Q: What is the target, and where does the binder sit on it?

A: It is a nitroreductase family protein from Methanobrevibacter. The site combines helices, strands and loops, with aromatic side chains among charged ones. The binder is a helical minibinder of 90 residues. All structures and binding effects here are computed, not measured.

Q: Here is the target sequence: MDKLTFDKLFEGAYYSPSAQNEQDVEFVVLDEKTDEFLDLVYDIIKVEEDQFFRIKEFGEYLKDKSTKKYNPLLWGGKQIILTFSSDKTSAVIANTRVELLAYSLGLGGFYSLFLLKADEIDHIRLMKFFPQINPEKHLYSSFIIGYPKIKFRRTIPHKKINVSYQ

And here is the starting binder: SSSREEAKKKLMEEMEKYLEALEKALKAGNPEEIEKILEKMMSDPALRAFGQEIAQLIQEYLDDPDKSSITPEMVIKEMKQIMKLFLELV

Predicted structure:
């Protein structure tokens, strides 16, 4: 995704009518530094690889990319939108808008929970990678931009959306 | 507040129902049933991020060239931990 497309996405999320009053939500787009960030993340979260076999698979992939067709945490994506805030609710609202705008622009993407685990385990070390971000803020969302490579056959109707008007 | 906690409890109960169905399908070695459950879960906007993590977890299990390295029990344990992590983040 190019810079102009990112600008449109963040403009939509920024001017939405709730989280931006005195909101401390900050976005970081990783692209060129994604590999460096992933090395840091693994070094932090590897302490839990006995609990999560995906963390072990991620470490093996970082050592030898031929062990998997795709990155176990990023799947096929490279660009990551990281969301930092002091308030979890504000981050969730901002990320929901980012996701909806990405889909409206014809982009695919998904959330990664394991990138957030790095902040949970060693917040101080994680925030050293982002010296521009106030270290009192936490990483509350990571949205990976890309097309999912997992295909599930569409043989079952989607859940109906319930809407009431008053 | 209590309204938020009620919504989380309802979400957790629904996630537990999906995980029970997935556990049964994993133990039966039924990949078609696994796919059906995951598609249904991910069709719900409230559960899509959770379902994506579970789908990726199960795909790693299915793609393991030596199945002795990743067992169904390891997958089931990790699904429960992912649910816990998701509920902390929403």
């Amino acid at each position: 995704m190019d810079k102009l497309t990112f600008d449109k996405l963040f403009e939509g999320a920024y001017y939405s009518p709730s989280a931006q009053n005195e909101q401390d939500v900050e976005f970081v787009v990783l692209d060129e530094k994604t590999d460096e960030f992933l090395d840091l993340v693994y070094d932090i979260i590897k302490v839990e690889e006995d609990q999560f076999f995906r963390i072990k698979e991620f470490g093996e992939y970082l050592k030898d990319k031929s062990t998997k067709k795709y990155n176990p945490l990023l799947w096929g994506g490279k660009q990551i939108i990281l969301t930092f805030s002091s308030d979890k609710t504000s981050a969730v609202i901002a990320n929901t808008r980012v996701e909806l705008l990405a889909y409206s622009l014809g982009l695919g993407g998904f959330y990664s929970l394991f990138l957030l685990k790095a902040d949970e385990i060693d917040h101080i070390r994680l925030m050293k990678f982002f010296p521009q971000i106030n270290p009192e803020k936490h990483l509350y969302s990571s949205f990976i931009i890309g097309y999912p490579k997992i295909k599930f056959r569409r043989t079952i109707p989607h859940k109906k959306i319930n809407v009431s008007y008053q | 507040s209590s309204s938020r906690e009620e919504a989380k409890k309802k979400l957790m109960e629904e996630m537990e129902k999906y995980l029970e169905a997935l556990e049964k399908a994993l133990k039966a070695g039924n990949p078609e049933e696994i796919e059906k459950i995951l598609e249904k879960m991910m069709s719900d906007p409230a559960l899509r991020a959770f379902g994506q993590e579970i789908a990726q977890l199960i795909q790693e299990y299915l793609d393991d060239p030596d199945k002795s390295s990743i067992t169904p029990e390891m997958v089931i344990k990790e699904m429960k931990q992912i649910m816990k992590l998701f509920l902390e983040l929403v």

Is binding impaired by E60Y?

A: Not at all; it is predicted to be greatly enhanced. The binder's Glu60, in helix 3, forms a salt bridge with target Lys68 but lies near the like charge of target Glu57. Tyr60 hydrogen-bonds to Glu57 and packs against it and the target's Phe53, Arg54, Pro72 and Trp75. Trading repulsion for broad ring packing probably outweighs the lost bridge. Binder Glu78 also gains a salt bridge with Arg54. This becomes the best design so far.

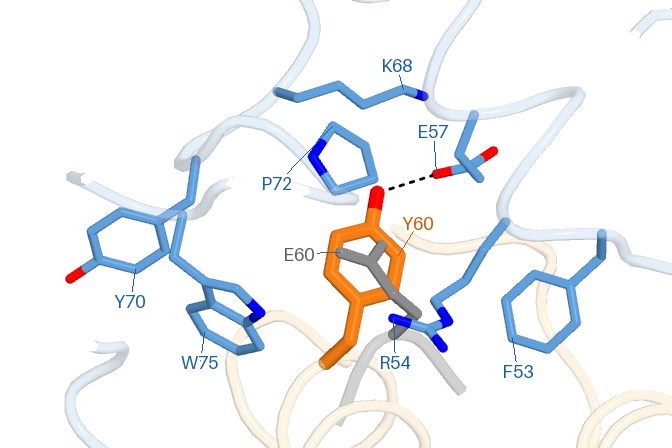
E60Y near target Phe53, Arg54, Glu57, Pro72 and Trp75, with the old side chain gray, the new one orange and target residues blue. Throughout, dashed lines are the polar contacts of just the one model drawn; the text counts only contacts that most of the models share.

Q: Would ordering E78R give me a better binder than I have now?

A: No, a far worse one by prediction, so Glu78 stays. From the binder's helix 4, it packs against target Phe52, Phe53 and Arg54, hydrogen-bonds to the backbone of the latter two, and pairs with Arg54's charge. The arginine variant has no reliable placement on the target, so its contacts are unknown. Plausibly it repels Arg54 and cannot accept those hydrogen bonds.

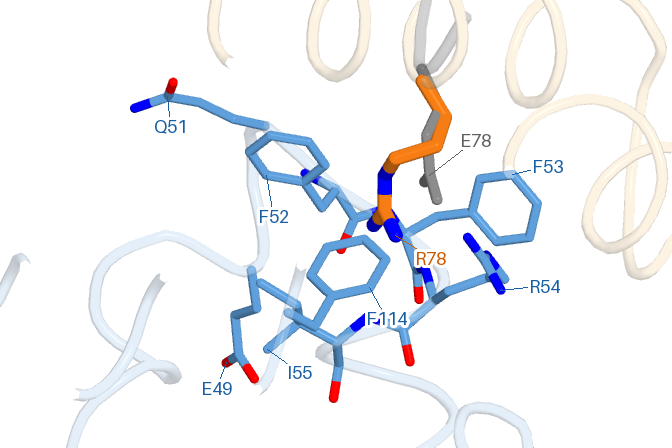
E78R, laid onto the earlier design's pose, near target Phe52, Phe53 and Arg54.

Q: What consequence does I70E have for binding?

A: Modelled binding becomes weaker, and the substitution is dropped. Ile70, in a binder loop, rests against target Phe53. Glutamate still touches that ring but brings a negative charge near target Glu57, while binder Met74 loses its own contact with Phe53. Repulsion and a less hydrophobic surface could both contribute.

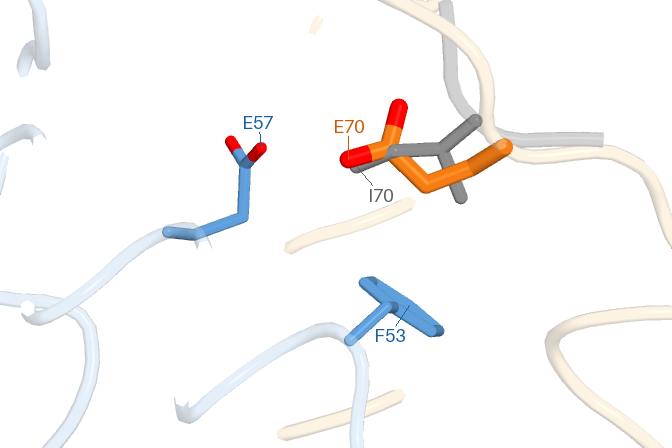
I70E beside target Phe53 and Glu57.

Q: Does E39A impair binding?

A: No, it is predicted to be preserved. Glu39, in the binder's helix 2, only grazes target Ile156, and alanine only grazes target Thr155, so there seems little to lose. Without a gain, the substitution is not kept.

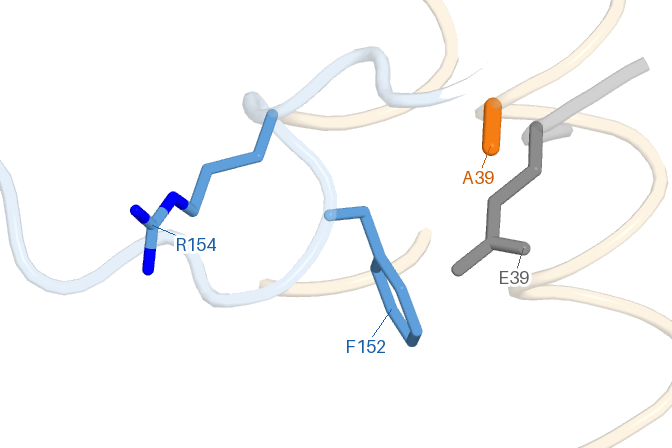
E39A near target Phe152 and Arg154.

Q: Would E35M together with D63P give me a better binder?

A: No, the prediction is a much worse one, and both are discarded. In the binder's helix 2, Glu35 packs against target Phe152, and methionine adds target Ile150. In helix 3, Asp63 brushes target Lys69 and Tyr70, whereas proline makes no lasting contact. Binder Tyr60 loses its hydrogen bond to target Glu57 and its packing on target Pro72. Proline may distort the helix that carries Tyr60, but this step cannot separate the two substitutions.

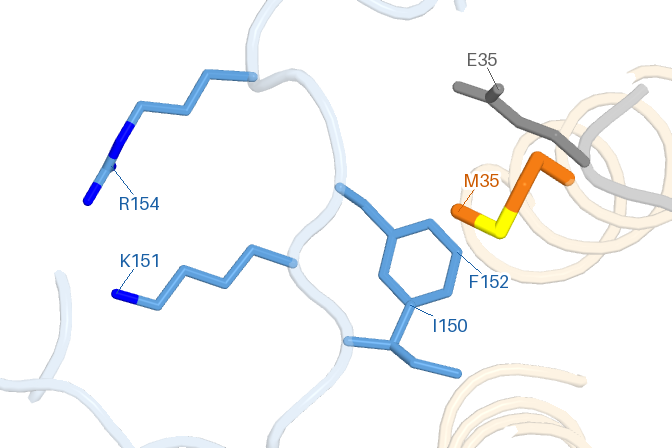
E35M near target Ile150, Lys151, Phe152 and Arg154.

Q: What do Q81N and L89F together do to binding?

A: It becomes stronger in the prediction, and both enter the best design so far. They lie in the binder's helix 4. Gln81 packs against target Gln51 and Phe52; the shorter asparagine keeps Phe52 and hydrogen-bonds to Gln51's side chain and backbone. Phe89 retains leucine's packing on target Leu116 and its backbone hydrogen bond to target Lys88, but loses target Leu113. The new hydrogen bonds are a plausible cause, though neither substitution is tested alone.

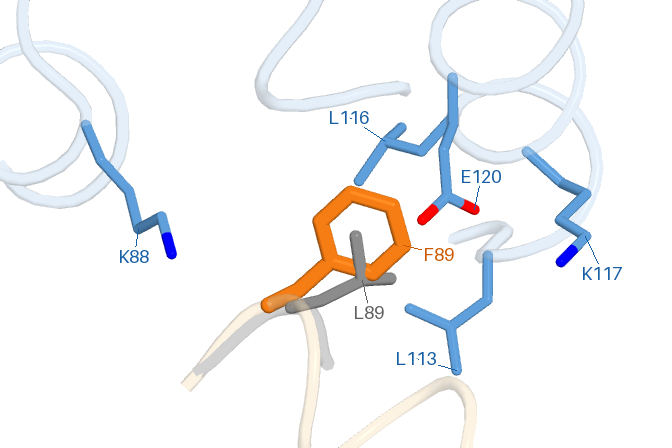
L89F among target Lys88, Leu113, Leu116, Lys117 and Glu120.

Q: Is binding impaired by M74I with L85N?

A: Yes, impaired according to the model, so neither is kept. In the binder's helix 4, Met74 packs against target Phe53, and Leu85 against target Phe52, Leu113 and Lys117. The variant adopts a different pose, with Ile74 on target Tyr70 and Asn85 on target Phe53, Arg54 and Phe114. A polar amide may suit leucine's largely hydrophobic site poorly, and isoleucine's branching could also matter.

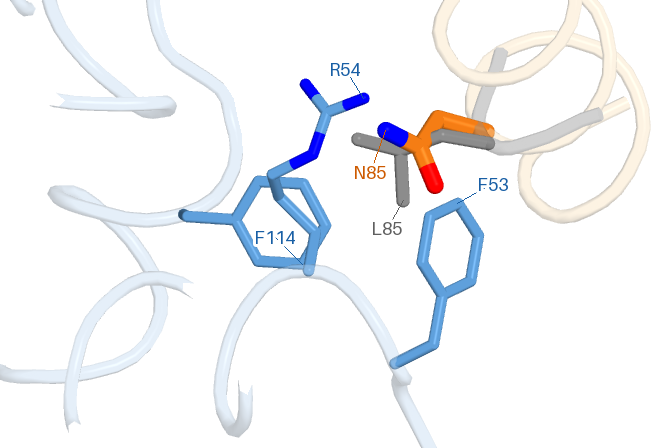
L85N near target Phe53, Arg54 and Phe114, with the old binder laid onto the new pose.

Q: Would ordering Q56N give me a better binder?

A: Yes, a better one is predicted, and it becomes the best design so far. Gln56, in the binder's helix 3, packs against target Trp75, Phe110 and Ile150, while asparagine keeps only Trp75. Binder Gln59 also loses a hydrogen bond to target Lys151's backbone, and binder Tyr60 leaves Trp75. The shorter amide may fit more easily, but the contacts do not explain the gain.

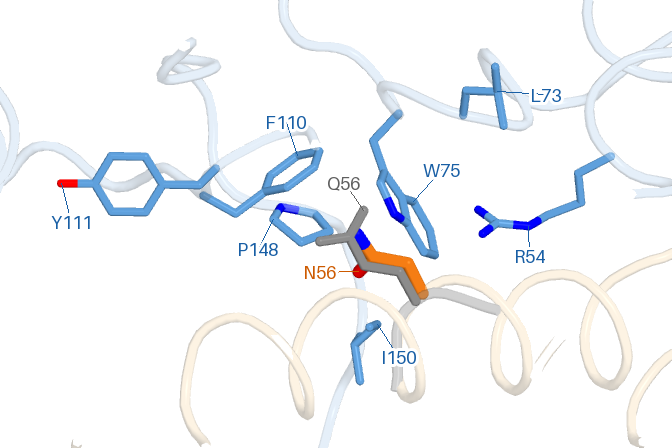
Q56N near target Trp75, Phe110 and Ile150.

Q: What consequence does A49P have?

A: Essentially none; computed binding is unchanged, and Ala49 stays. Neither alanine nor proline at this spot in the binder's helix 3 holds a contact with the target. It lies early in the helix, where proline is generally easier to accommodate.

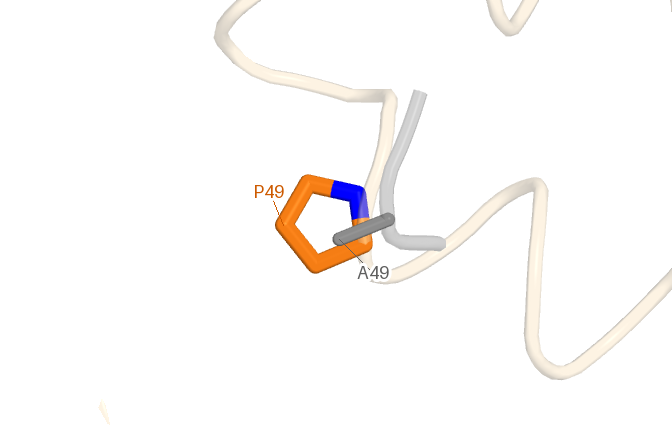
A49P, with no target residue close enough to be drawn.

Q: Is binding impaired by V90L?

A: No, it is expected to hold steady. Val90, the binder's last residue, hardly reaches target Lys88. Leucine brings a backbone hydrogen bond to it, and binder Phe89 gains packing on target Lys117 and Glu120. Contacts at a chain end may be too mobile to add much, and Val90 remains.

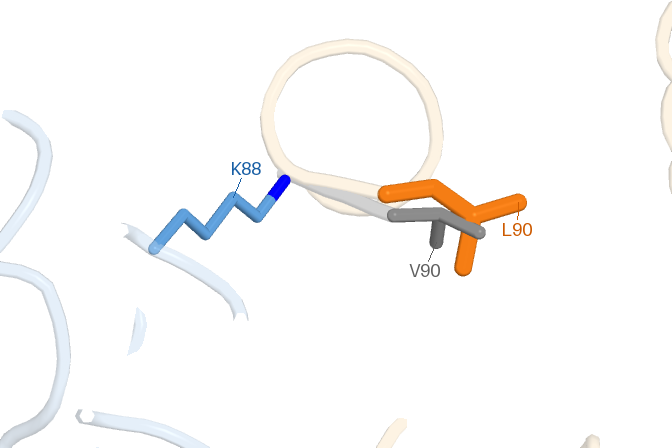
V90L beside target Lys88.

Q: Would L57A give me a better binder?

A: No, an equivalent one by prediction, so Leu57 is retained. In the binder's helix 3, it packs against target Phe53 and Arg54, which alanine scarcely reaches. Binder Tyr60 and Glu78 also cover those residues, which may make leucine dispensable.

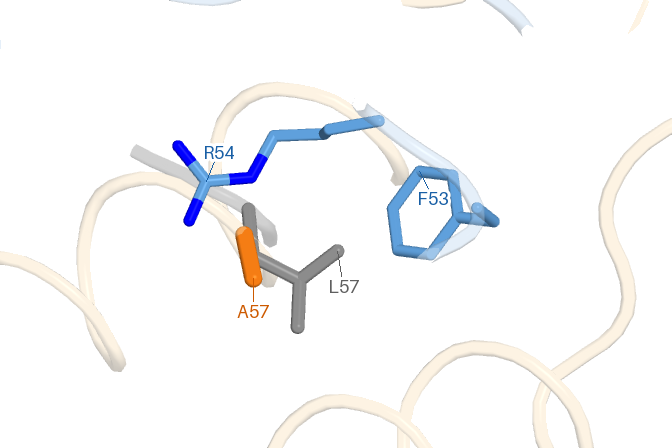
L57A beside target Phe53 and Arg54.

Q: How does L85M affect binding?

A: Predicted binding stays about the same. Methionine in the binder's helix 4 keeps leucine's packing on target Phe52, Leu113 and Lys117 and adds target Phe114. A similar hydrophobic side chain seems to serve equally well, and Leu85 stays.

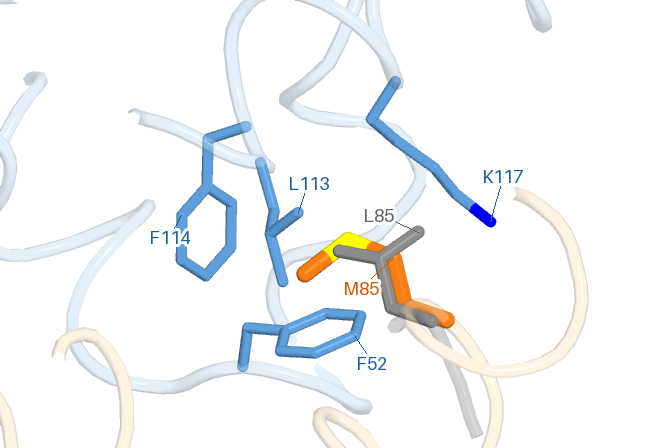
L85M among target Phe52, Leu113, Phe114 and Lys117.

Q: Does I82V impair binding?

A: No, the model preserves it. Both isoleucine and valine, in the binder's helix 4, pack against target Phe52, so the extra carbon appears unnecessary. The best design so far is unchanged.

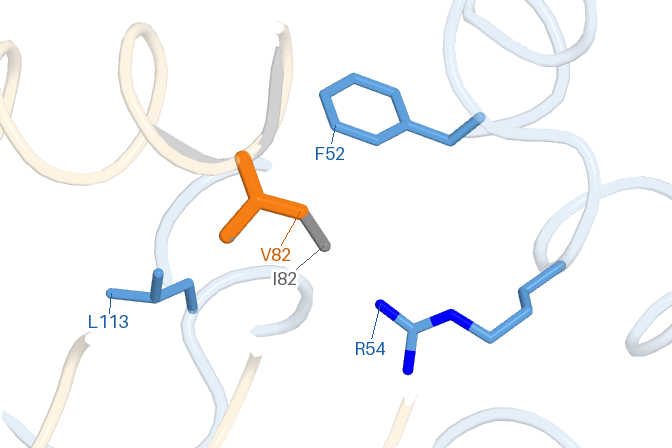
I82V near target Phe52, Arg54 and Leu113.

Q: Would ordering D44V give me a better binder?

A: No, a comparable one is expected, and Asp44 stays. From a binder loop it forms a salt bridge with target Lys159, while valine has no persistent contact. The bridge may be worth little because water competes for both charges.

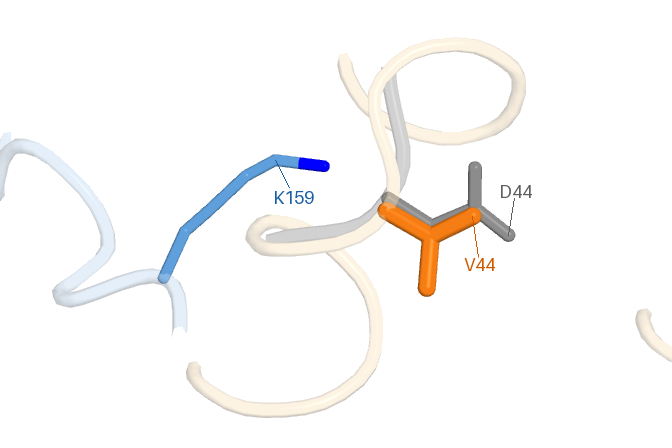
D44V near target Lys159.

Q: What consequence does D64E have for binding?

A: None of note in the prediction, so it is not adopted. Asp64, in a binder loop, sits near the like charge of target Glu57, and glutamate does too. This leaves open whether removing the charge would help.

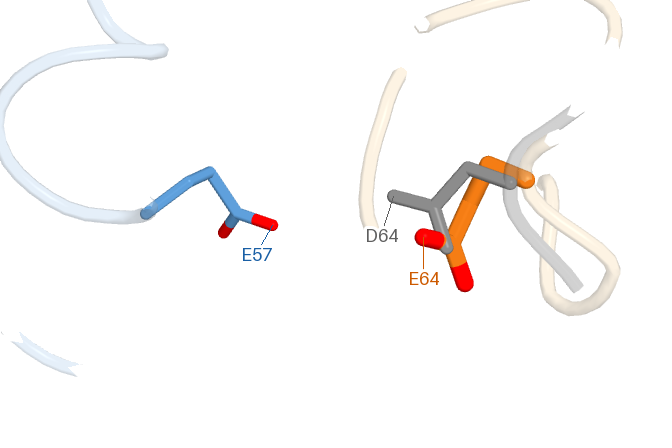
D64E near target Glu57.

Q: Is binding impaired by M74L?

A: No, modelled binding is preserved, and Met74 is kept. Leucine in the binder's helix 4 packs against target Phe53 just as methionine does, suggesting that either can cover the ring. That does not clear the isoleucine of the earlier pair, whose shape differs.

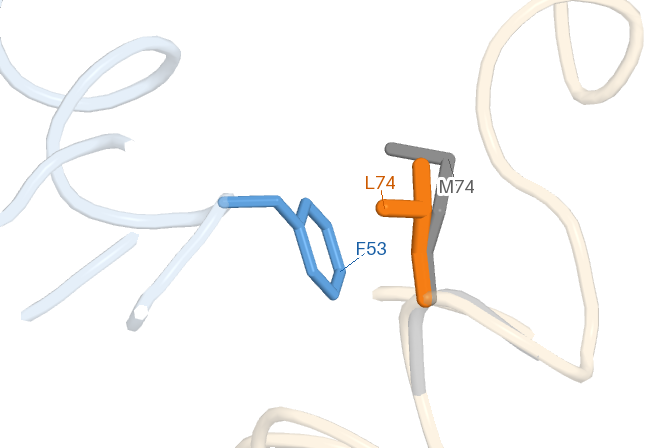
M74L beside target Phe53.

Q: Would I82L with E88S give me a better binder?

A: No, the pair is predicted to be equivalent and is not carried forward. In the binder's helix 4, Leu82 keeps isoleucine's contact with target Phe52 and adds target Phe114, while binder Leu85 leaves Phe52. Serine gives up Glu88's salt bridge with target Lys117, but also removes a like charge near target Glu120. Gains and losses may cancel.

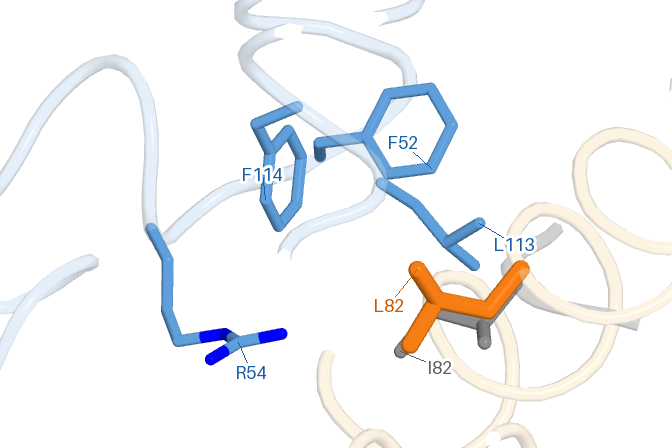
I82L near target Phe52, Arg54, Leu113 and Phe114.

Q: What does E53V do to binding?

A: Computed binding becomes weaker, so Glu53 stays. From the binder's helix 3, it forms a salt bridge with target Arg54, hydrogen-bonds to target Leu113's backbone and packs against that leucine. Valine keeps only the packing, so losing the polar contacts is the likely cost.

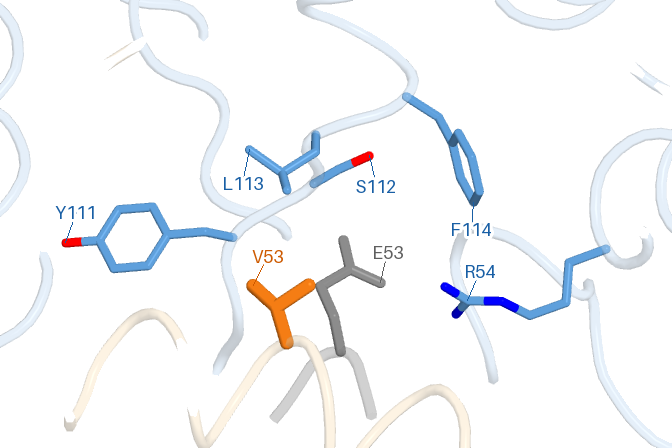
E53V near target Arg54, Ser112, Leu113 and Phe114.

Q: Which design is best overall?

A: The one carrying E60Y, Q81N, L89F and Q56N. It is predicted to bind far better than the start, with a confidently modelled interface.

Its sequence is: SSSREEAKKKLMEEMEKYLEALEKALKAGNPEEIEKILEKMMSDPALRAFGQEIANLIQYYLDDPDKSSITPEMVIKEMKNIMKLFLEFV

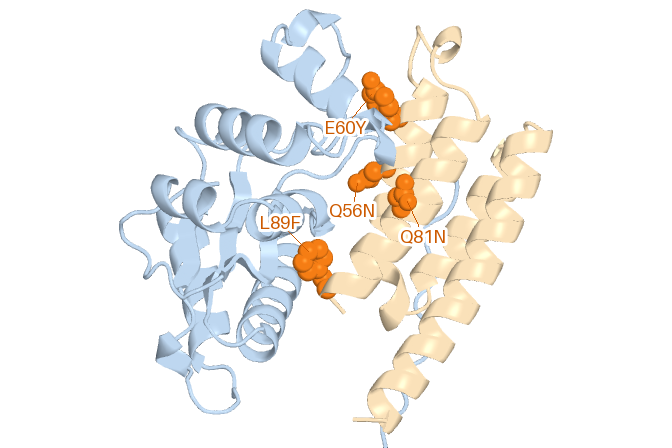
The final complex, with the target pale blue, the binder pale orange and side chains that differ from the start as orange spheres.

Q: What does this target want from a binder?

A: The predictions favor an interface centered on target Phe52, Phe53 and Arg54. Binder positions 53 and 78 do best with glutamates, which pair with Arg54 and hydrogen-bond to target backbone. Position 60 favors tyrosine, which packs broadly and hydrogen-bonds to target Glu57. Asparagine is preferred to glutamine at 56, beside target Trp75, and Asn81 with Phe89 is favored as a pair.

Hydrophobic side chains suit binder positions 70, 74, 82 and 85, around target Phe52, Phe53 and Leu113, with room for conservative swaps at 74, 82 and 85. Positions 39, 44, 49, 57 and 90 tolerate the changes tried.

The predictions argue against arginine at 78, valine at 53, and glutamate at 60 or 70, near target Glu57. They also disfavor Met35 with Pro63 and Ile74 with Asn85, though the blame within each pair is unresolved.